The target is an RloB-like protein from Bacillota, and the chain shown here may be only one domain of it.

Target sequence: MTERKETRQYTLTVEGETEKMYFEWLQKEINTSENARYKVKINASIQQFPLSYIKKLNTKSTPSVVHICDVEGKSAEDIEKFHNVLSQLKEAKEQKHVEYRLGYTNLTFELWMILHKKECNSPFSDRSQYLAPINSAYNEKFNSLKSYKEERNFKRCLSKLSLSDVKDAVRRAEKITRNNKEIGNPQKSYKGFRYYQDNPSLSIWKIVEEILTECIQ

The site considered here joins a short loop, containing Gln48 and Phe49, to helical residues on either side of it in space: Leu51, Ser52, Lys55 and Lys56 in one stretch, and Glu77 through Gln95 in another. It is a mixed surface. Phe49, Leu51 and Val85 offer greasy contact, Lys55, Lys56 and Lys81 carry positive charge, and Glu77, Asp78, Glu80 and Glu91 carry negative charge.

The binder is a 63-residue miniprotein built from three helices. Each variant below is compared with the parent sequence, meaning the best design so far, which at first is the starting design.

Starting binder: MTEKERKAAELLFMRLFMAAKKNSGGNPNNPVRRFIFSIADDPEKRERFLERLAAAIRAAEGQ

The predicted pose of the binder on its target:
């Protein structure tokens, strides 16, 4: 086994506490793994308005950031909210020369968490429908997504995961992405960012895959 | 606040944020822009502002 000696850094902006806790957990799992090639530092900060964030960022030392966010739906209001975020990412890139990449989940981050334990290939009309798959995936009996997201409850779910589960989640998400291409799920382009219109779809797996590929044997 | 109220409040605030950016013409000293950006930049201030928006929405609905 090779002794760990270098740190790889990743900068993320996320929209909520569960995303932040997830990436902090991932950092800890990698850094305690016997298979780690590097130490990892995942700087995940909660920033729902990336354009406001980049005004305070020292971009000389942070040339690339990944924004983690939800699509939430395809109503005019949901699309407007998501497009607002994409506009902010585009403007942040232009103002500060930061490469702001997109790590989305459609409908929401809960899809990504489910994929750690099981397939989740059916479209849903509402995020509340993720509750039953979450309970099944984590052998829990939460009565609401709000309860699931409480720190103690969410961390209990994280404690049931391993890096092998993360690799499985990447594999399942990649399969979803290939299937979306094959079935002709409309792929939209807005402000230079591409995403699939219909759920399930996601790109958050790409930054996770990148971290695993660089930092785990 | 309910999930529906939160979504409505978030959308309204995002519209205010973009309007403040546009109407300031890029002037960082514009007082409306400074106010809105200070709220957007601080998760605690933003949460309190969203609660106020949700309360206003409830009052407008007559409940």

Structures and outcomes alike are computed, not measured, so real experiments could disagree with any of them. The model also does not settle on a reliable placement for the starting design, so at first no contact can be assigned to any binder residue.

The first variant carries two changes, Glu3Gln near the start of helix 1 and Arg46Glu in helix 3. One removes a negative charge and the other turns a positive charge negative. What the old residues touch is unknown. Predicted affinity is lower, and the parent sequence stays. The new side chains have no dependable placement either, so the contacts offer no reason.

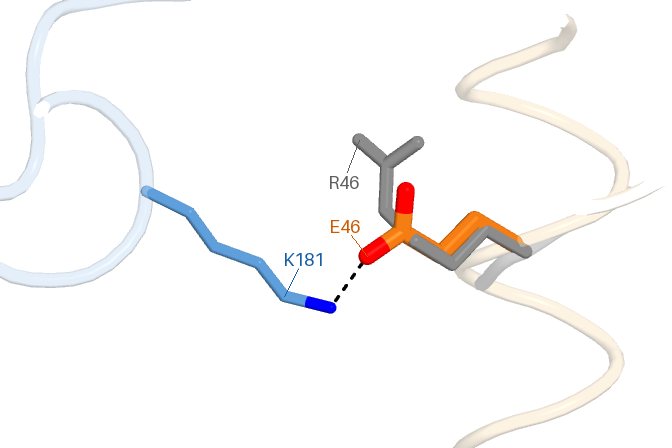
Close-up of Arg46Glu with the old binder laid onto the new pose, near target residue Lys181; the old side chain is gray, the new one orange and the target blue. These views use one predicted model apiece and draw its polar contacts as dashes; the description keeps to bonds found in a majority of the models.

The second variant pairs Arg46Glu with Glu10Tyr, which replaces an acidic side chain in the middle of helix 1 with a large aromatic one. Neither original residue has an assignable contact. The variant is predicted to bind more weakly than the parent sequence, which is kept. With no trustworthy pose and two changes together, the loss cannot be pinned to either.

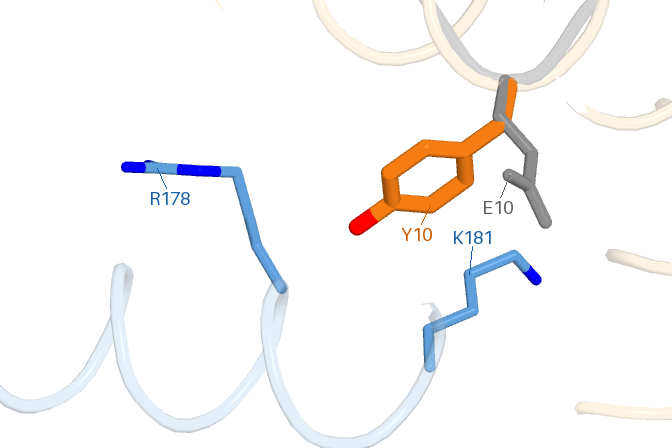
Close-up of Glu10Tyr with the old binder laid onto the new pose, near target residues Arg178 and Lys181.

Next comes a single change, Asp41Pro, toward the end of helix 2. It removes a negative charge and brings in a rigid residue. The old aspartate's contacts are again undefined. Predicted affinity is essentially unchanged, and the parent sequence remains as it was. The pose is still unsettled, so this near-tie says little about what position 41 does at the site.

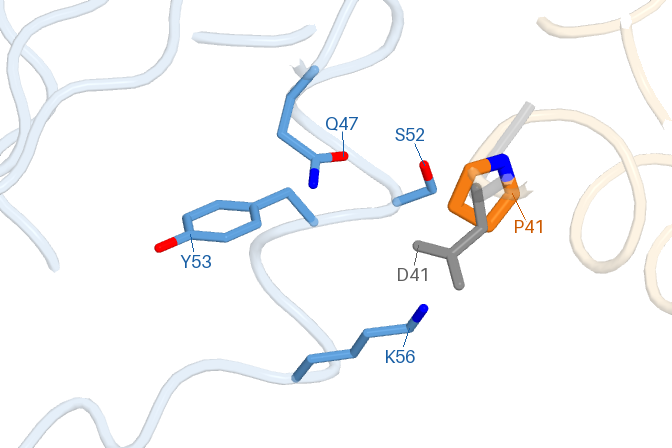
Close-up of Asp41Pro, with target residues Gln47, Ser52, Tyr53 and Lys56.

Two helix 1 positions change in the following variant: Leu11Ile, a subtle change of shape, and Phe17Lys, which swaps an aromatic ring for a charged chain. The parent gives no reliable contacts for either. This variant underperforms in silico and is set aside. Exchanging a greasy ring for a charge is the more drastic change, but the pair is not separated and no new contacts can be read.

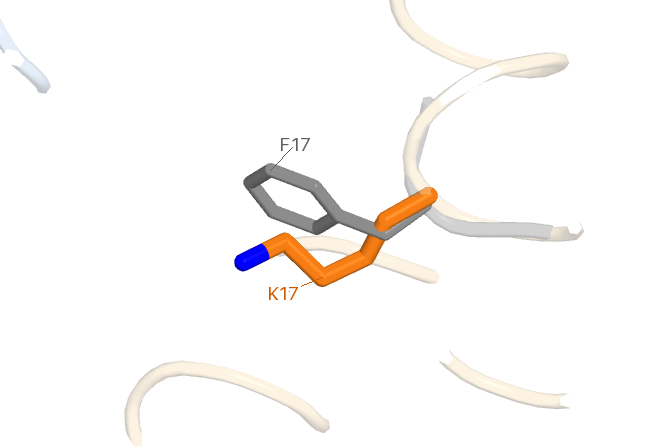
Close-up of Phe17Lys with the old binder laid onto the new pose; no target residue is close enough to be drawn.

The same two positions are then changed differently, with Leu11Tyr and Phe17Ile. Position 11 gains an aromatic ring while position 17 loses one, and the original contacts are still unknown. The modelled interaction gets weaker, so the parent sequence stands. Both positions remain largely uncharged here, so charge alone cannot account for the result, and the pose offers no further clue.

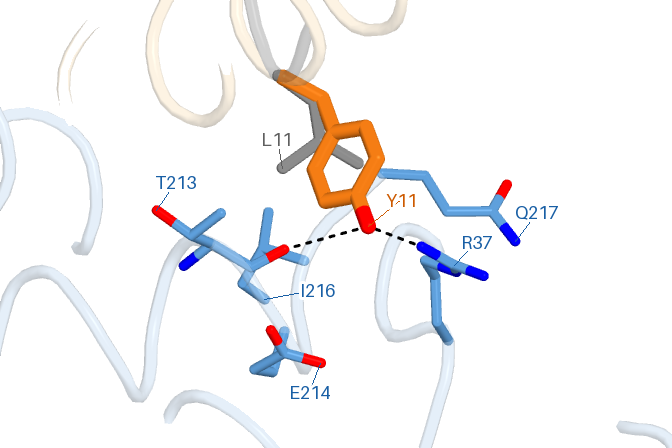
Close-up of Leu11Tyr with the old binder laid onto the new pose, near target residues Arg37, Thr213, Glu214, Ile216 and Gln217.

Glu10Trp and Arg15Ile come together in the next variant. Both replace a charged helix 1 residue with a hydrophobic one, and neither old side chain has a defined partner yet. The changes are predicted to destabilize the complex, and they are not carried forward. Losing two charges may matter on so charged a surface, but without a settled pose that is only a guess.

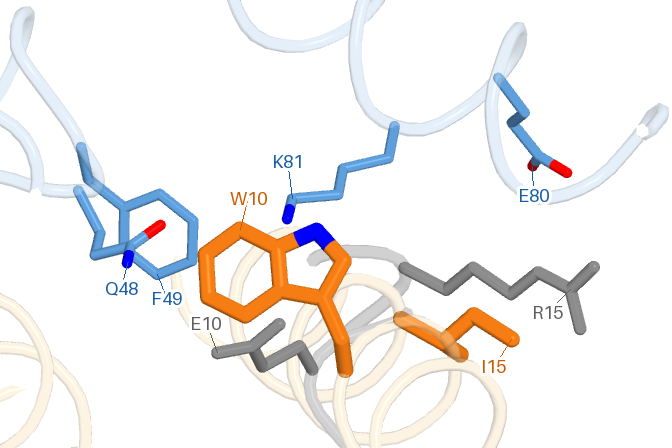
Close-up of Glu10Trp and Arg15Ile, with target residues Gln48, Phe49, Glu80 and Lys81.

Arg15Leu again removes the charge at position 15, this time alongside Phe37Leu, which takes an aromatic ring out of helix 2. The old contacts are unassigned. Predicted affinity falls, and the parent sequence is retained. Neither change can be held responsible on its own, and the contacts leave the result unexplained.

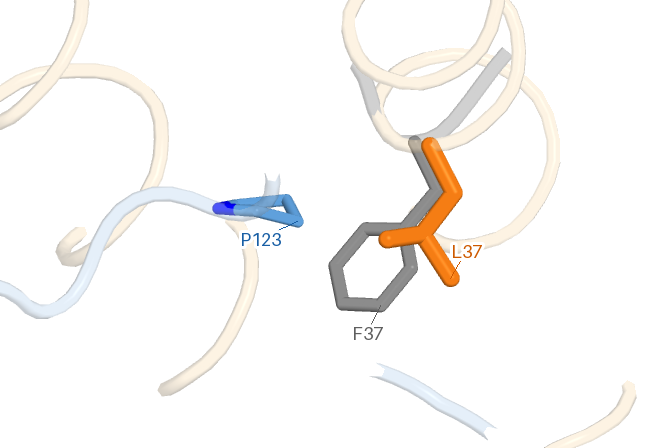
Close-up of Phe37Leu with the old binder laid onto the new pose, near target residue Pro123.

Met14Tyr is a single change in the middle of helix 1. It replaces a flexible, greasy side chain, whose contacts are undefined, with an aromatic one that carries a hydroxyl group. The variant outperforms the parent sequence in silico and takes its place. A confident pose now appears. The Tyr14 side chain hydrogen-bonds to the backbone of Gln48 and packs against Phe49, Lys81, Asn84 and Val85, while the binder's own backbone at this position hydrogen-bonds to Asn84. Tyrosine probably suits this spot because it offers both a ring for packing and a polar group.

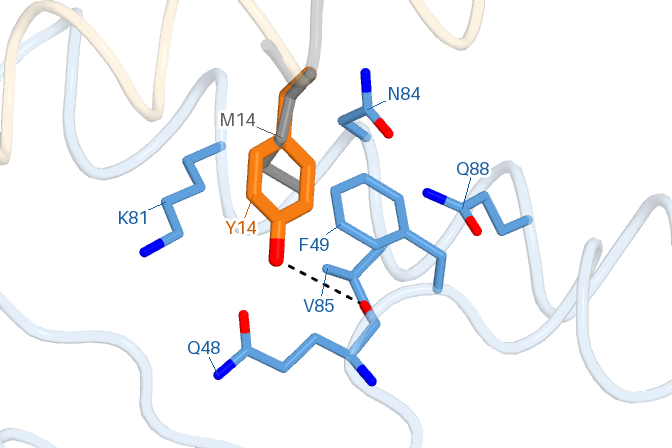
Close-up of Met14Tyr, with target residues Gln48, Phe49, Lys81, Asn84, Val85 and Gln88.

With contacts now visible in the parent, Leu11 is seen lying against Glu77, Glu80 and Lys81. Leu11Met is the only change here, and it keeps the residue hydrophobic. Even so, the variant is predicted to bind more weakly, and leucine stays. The model no longer gives a dependable pose. The shape of leucine may fit better than a longer, more flexible chain, though the contacts cannot confirm it.

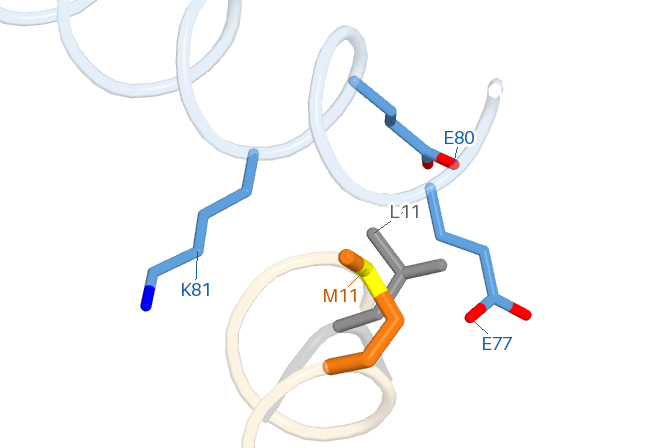
Close-up of Leu11Met, with target residues Glu77, Glu80 and Lys81.

Lys7Arg and Arg33Gln come next. In the parent, Lys7 in helix 1 forms a salt bridge with Asp78, while Arg33 in helix 2 sits near Lys55, a pairing of like charges. Predicted affinity drops sharply, and both changes are dropped. The confident pose is lost. Arginine keeps the positive charge and glutamine relieves a repulsion, so simple charge counting does not explain this result.

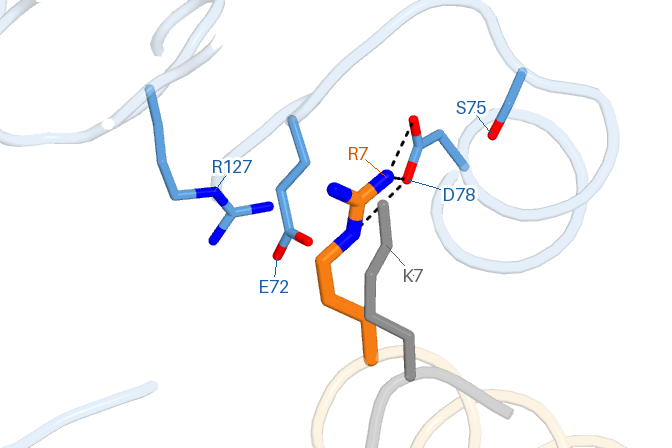
Close-up of Lys7Arg, with target residues Glu72, Ser75, Asp78 and Arg127.

Two acidic residues are replaced in the variant with Glu10Arg and Asp41Thr. In the parent, Glu10 forms a salt bridge with Lys81, and Asp41 forms one with Lys56. The complex is predicted to be strongly destabilized, and the parent sequence is unchanged. No reliable contacts remain. A likely reason is charge: arginine would face Lys81 with the same sign, and threonine cannot pair ionically with Lys56. The two effects are not separated.

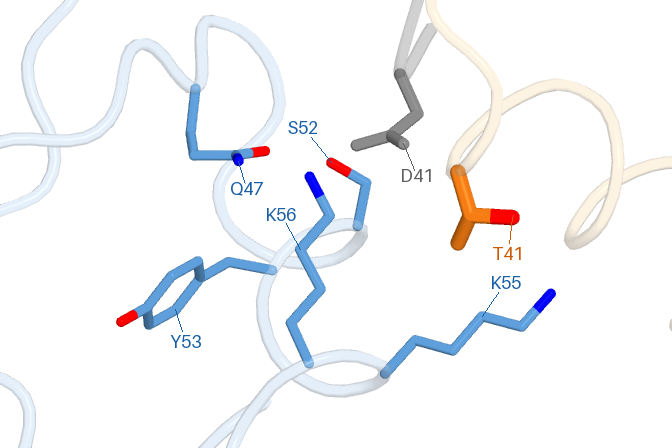
Close-up of Asp41Thr, with target residues Gln47, Ser52, Tyr53, Lys55 and Lys56.

Phe17Tyr and Lys21Glu both fall in the second half of helix 1. Phe17 packs against Phe49, Leu51, Ser52 and Gln88, and Lys21 lies on Leu51 and Glu91 while forming a salt bridge with Glu91. The modelled interaction becomes much stronger, and this variant becomes the parent sequence. Tyr17 keeps its packing on Phe49, Leu51 and Gln88, and its side chain hydrogen-bonds to Ser52, both backbone and side chain. Glu21 still packs on Leu51, now pairs with Lys55 and hydrogen-bonds to Gln95, but sits near the like-charged Glu91. Phe37 loses its packing on Ser52. The added polar contacts may outweigh these costs, but the two changes share the credit.

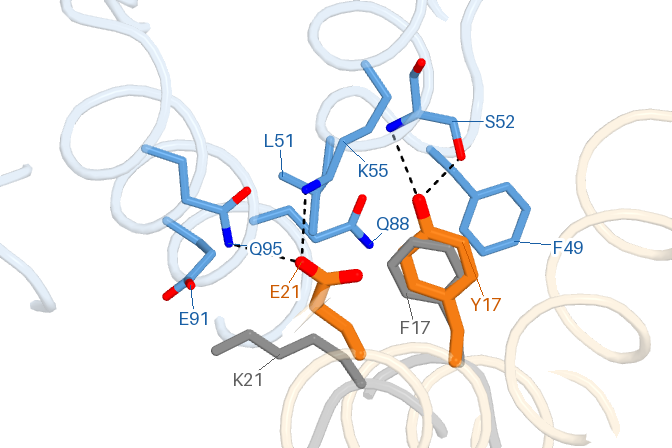
Close-up of Phe17Tyr and Lys21Glu, with target residues Phe49, Leu51, Ser52, Lys55, Gln88, Glu91 and Gln95.

Leu11Pro and Lys22Arg are tried together. Leu11 packs on Glu77, Glu80 and Lys81, whereas Lys22 has no lasting contact with the target. Predicted affinity is far lower, and neither change is kept. Pro11 still reaches Glu77 and Glu80 but not Lys81, Arg22 remains without a partner, and Tyr14 loses its hydrogen bond to the Gln48 backbone. Proline fits poorly inside a helix, which may disturb its neighbors.

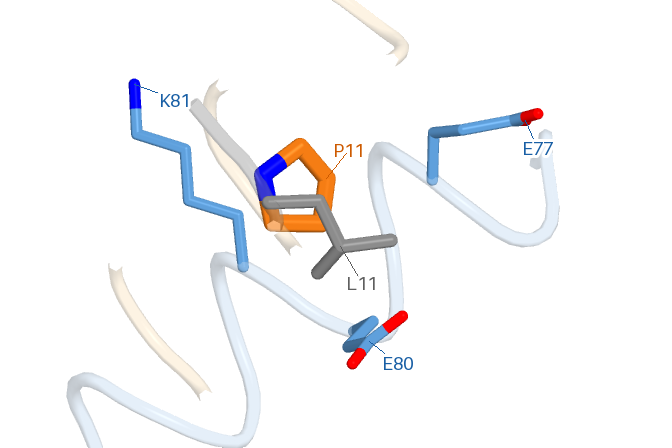
Close-up of Leu11Pro, with target residues Glu77, Glu80 and Lys81.

The next pair is Glu21Val in helix 1 and Ala40Met in helix 2. Glu21 has the contacts with Leu51, Lys55 and Gln95 described above, along with its uneasy closeness to Glu91, and Ala40 packs on Phe49. The variant is predicted to bind much more weakly, so the parent sequence holds. No confident pose survives. Valine cannot form the salt bridge to Lys55, which may contribute, but the larger side chain at position 40 could matter too.

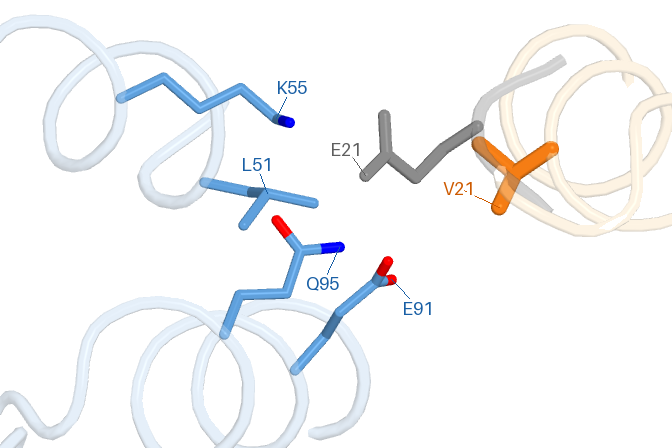
Close-up of Glu21Val, with target residues Leu51, Lys55, Glu91 and Gln95.

Tyr14Leu tests position 14 alone. The tyrosine has the hydrogen bond to the Gln48 backbone and the packing on Phe49, Lys81, Asn84 and Val85. Replacing it makes the modelled interaction far weaker, and tyrosine is retained. Leu14 still packs on Phe49, Lys81 and Asn84, and the backbone hydrogen bond to Asn84 persists. What disappears is the side-chain hydrogen bond to Gln48 and the contact with Val85, which suggests that greasy packing alone is not enough here.

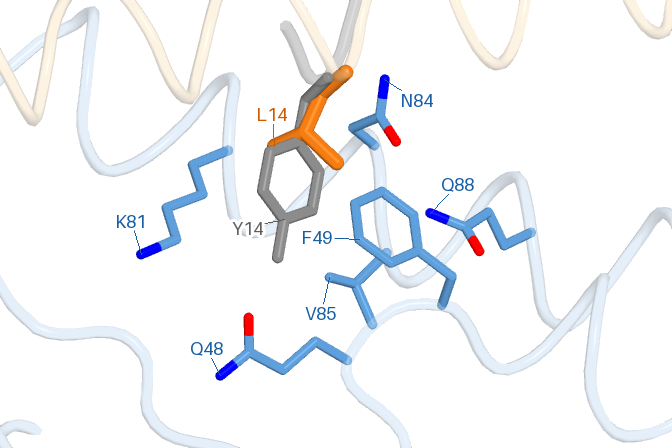
Close-up of Tyr14Leu, with target residues Gln48, Phe49, Lys81, Asn84, Val85 and Gln88.

Lys7Ala and Asp41Ser shorten two charged side chains. Lys7 pairs with Asp78, and Asp41 in the current parent hydrogen-bonds to Ser52. The variant falls well behind in silico, and both original residues stay. The pose becomes unreliable. Alanine cannot replace the salt bridge to Asp78, a plausible part of the loss, although the change at position 41 came with it.

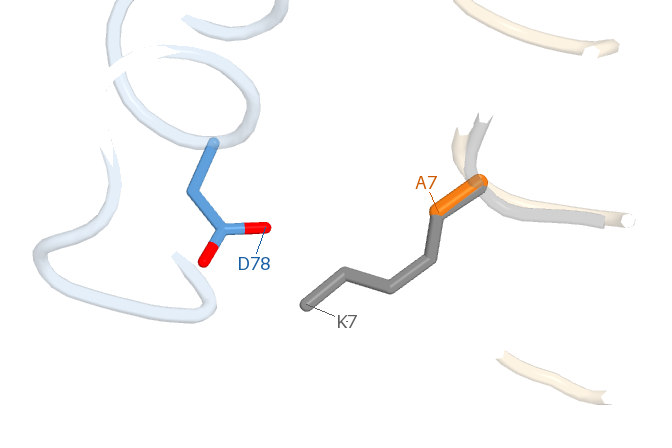
Close-up of Lys7Ala, the variant laid onto the earlier design's pose, with target residue Asp78.

Phe37Val and Asp41Glu alter neighboring turns of helix 2. Phe37 only grazes Ser52, while Asp41 hydrogen-bonds to it. The changes are predicted to destabilize the complex, and the parent sequence is kept. Val37 touches Ser52 just as lightly, and Glu41 packs on Ser52 without the hydrogen bond. Elsewhere, Glu21 moves out of its close approach to Glu91 but loses its hydrogen bond to Gln95. Keeping the negative charge at position 41 is evidently not sufficient in this pairing, perhaps because the longer side chain fits differently.

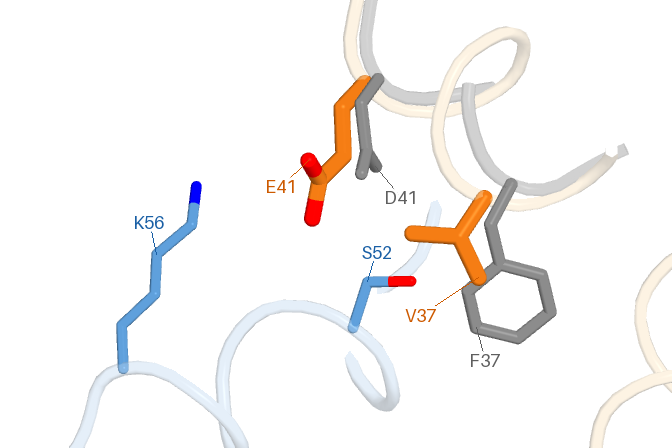
Close-up of Asp41Glu and Phe37Val, with target residues Ser52 and Lys56.

Tyr17Phe and Pro28Glu combine a helix 1 change with one in the loop between helices 1 and 2. Tyr17 packs on Phe49, Leu51 and Gln88 and hydrogen-bonds to Ser52, while Pro28 has no steady contact. The variant is predicted to bind more tightly, and it becomes the parent sequence. Phe17 gives up the hydrogen bonds but packs on Phe49, Leu51, Ser52 and Gln88, Phe37 regains its packing on Ser52, and Glu28 just reaches Lys55. Opposite charges near Lys55 may help, but the gain cannot be divided between the changes.

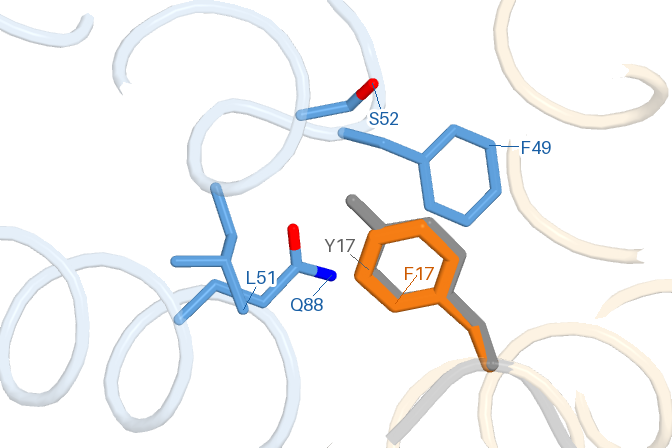
Close-up of Tyr17Phe, with target residues Phe49, Leu51, Ser52 and Gln88.

This last variant is the best design overall, with a confident modelled interface and a predicted affinity far above that of the starting design. It differs from the start by Met14Tyr, Lys21Glu and Pro28Glu, position 17 having returned to phenylalanine.

Final binder: MTEKERKAAELLFYRLFMAAEKNSGGNENNPVRRFIFSIADDPEKRERFLERLAAAIRAAEGQ

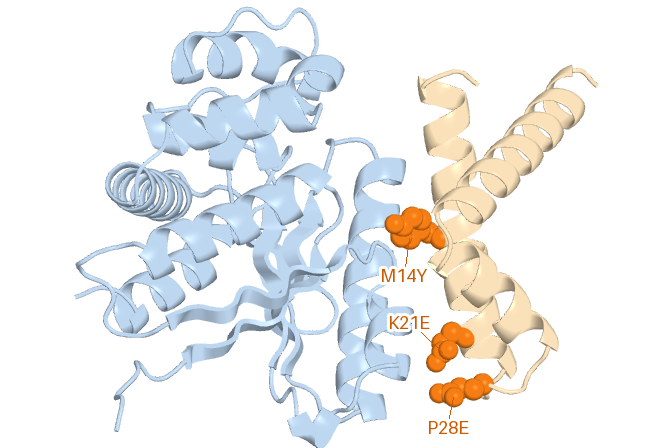
The whole final complex, with the target pale blue, the binder pale orange and the side chains that differ from the start shown as orange spheres.

Taken together, the predictions favor a binder that lays helix 1 across this site and supports it with helix 2. Position 14 has the clearest evidence: tyrosine outperforms both methionine and leucine as a lone change, joining ring packing near Phe49 to a hydrogen bond with the Gln48 backbone. Position 11 favors leucine against Glu77, Glu80 and Lys81; methionine alone is worse, and isoleucine, tyrosine and proline all appear in weaker pairs. Position 17 seems to want an aromatic ring over Phe49 and Leu51. Phenylalanine and tyrosine both occur in strong designs, while lysine and isoleucine appear only in weaker ones.

Around that core, the predictions favor charges that match the target's: Lys7 toward Asp78, Glu10 toward Lys81, Arg15 toward Glu80 and Glu21 toward Lys55. The evidence is less certain here, since these positions were changed only in pairs, and Lys7Arg warns that the right charge may not be enough. Asp41, which meets Ser52 and Lys56, is ambiguous: proline made no difference before the pose was settled, and later replacements lost only in company. Small Ala40 against Phe49 is likewise best left alone until tested singly. What to avoid, on this evidence, is proline within helix 1, a purely greasy side chain at position 14, and the loss or reversal of charges that face an opposite charge on the target.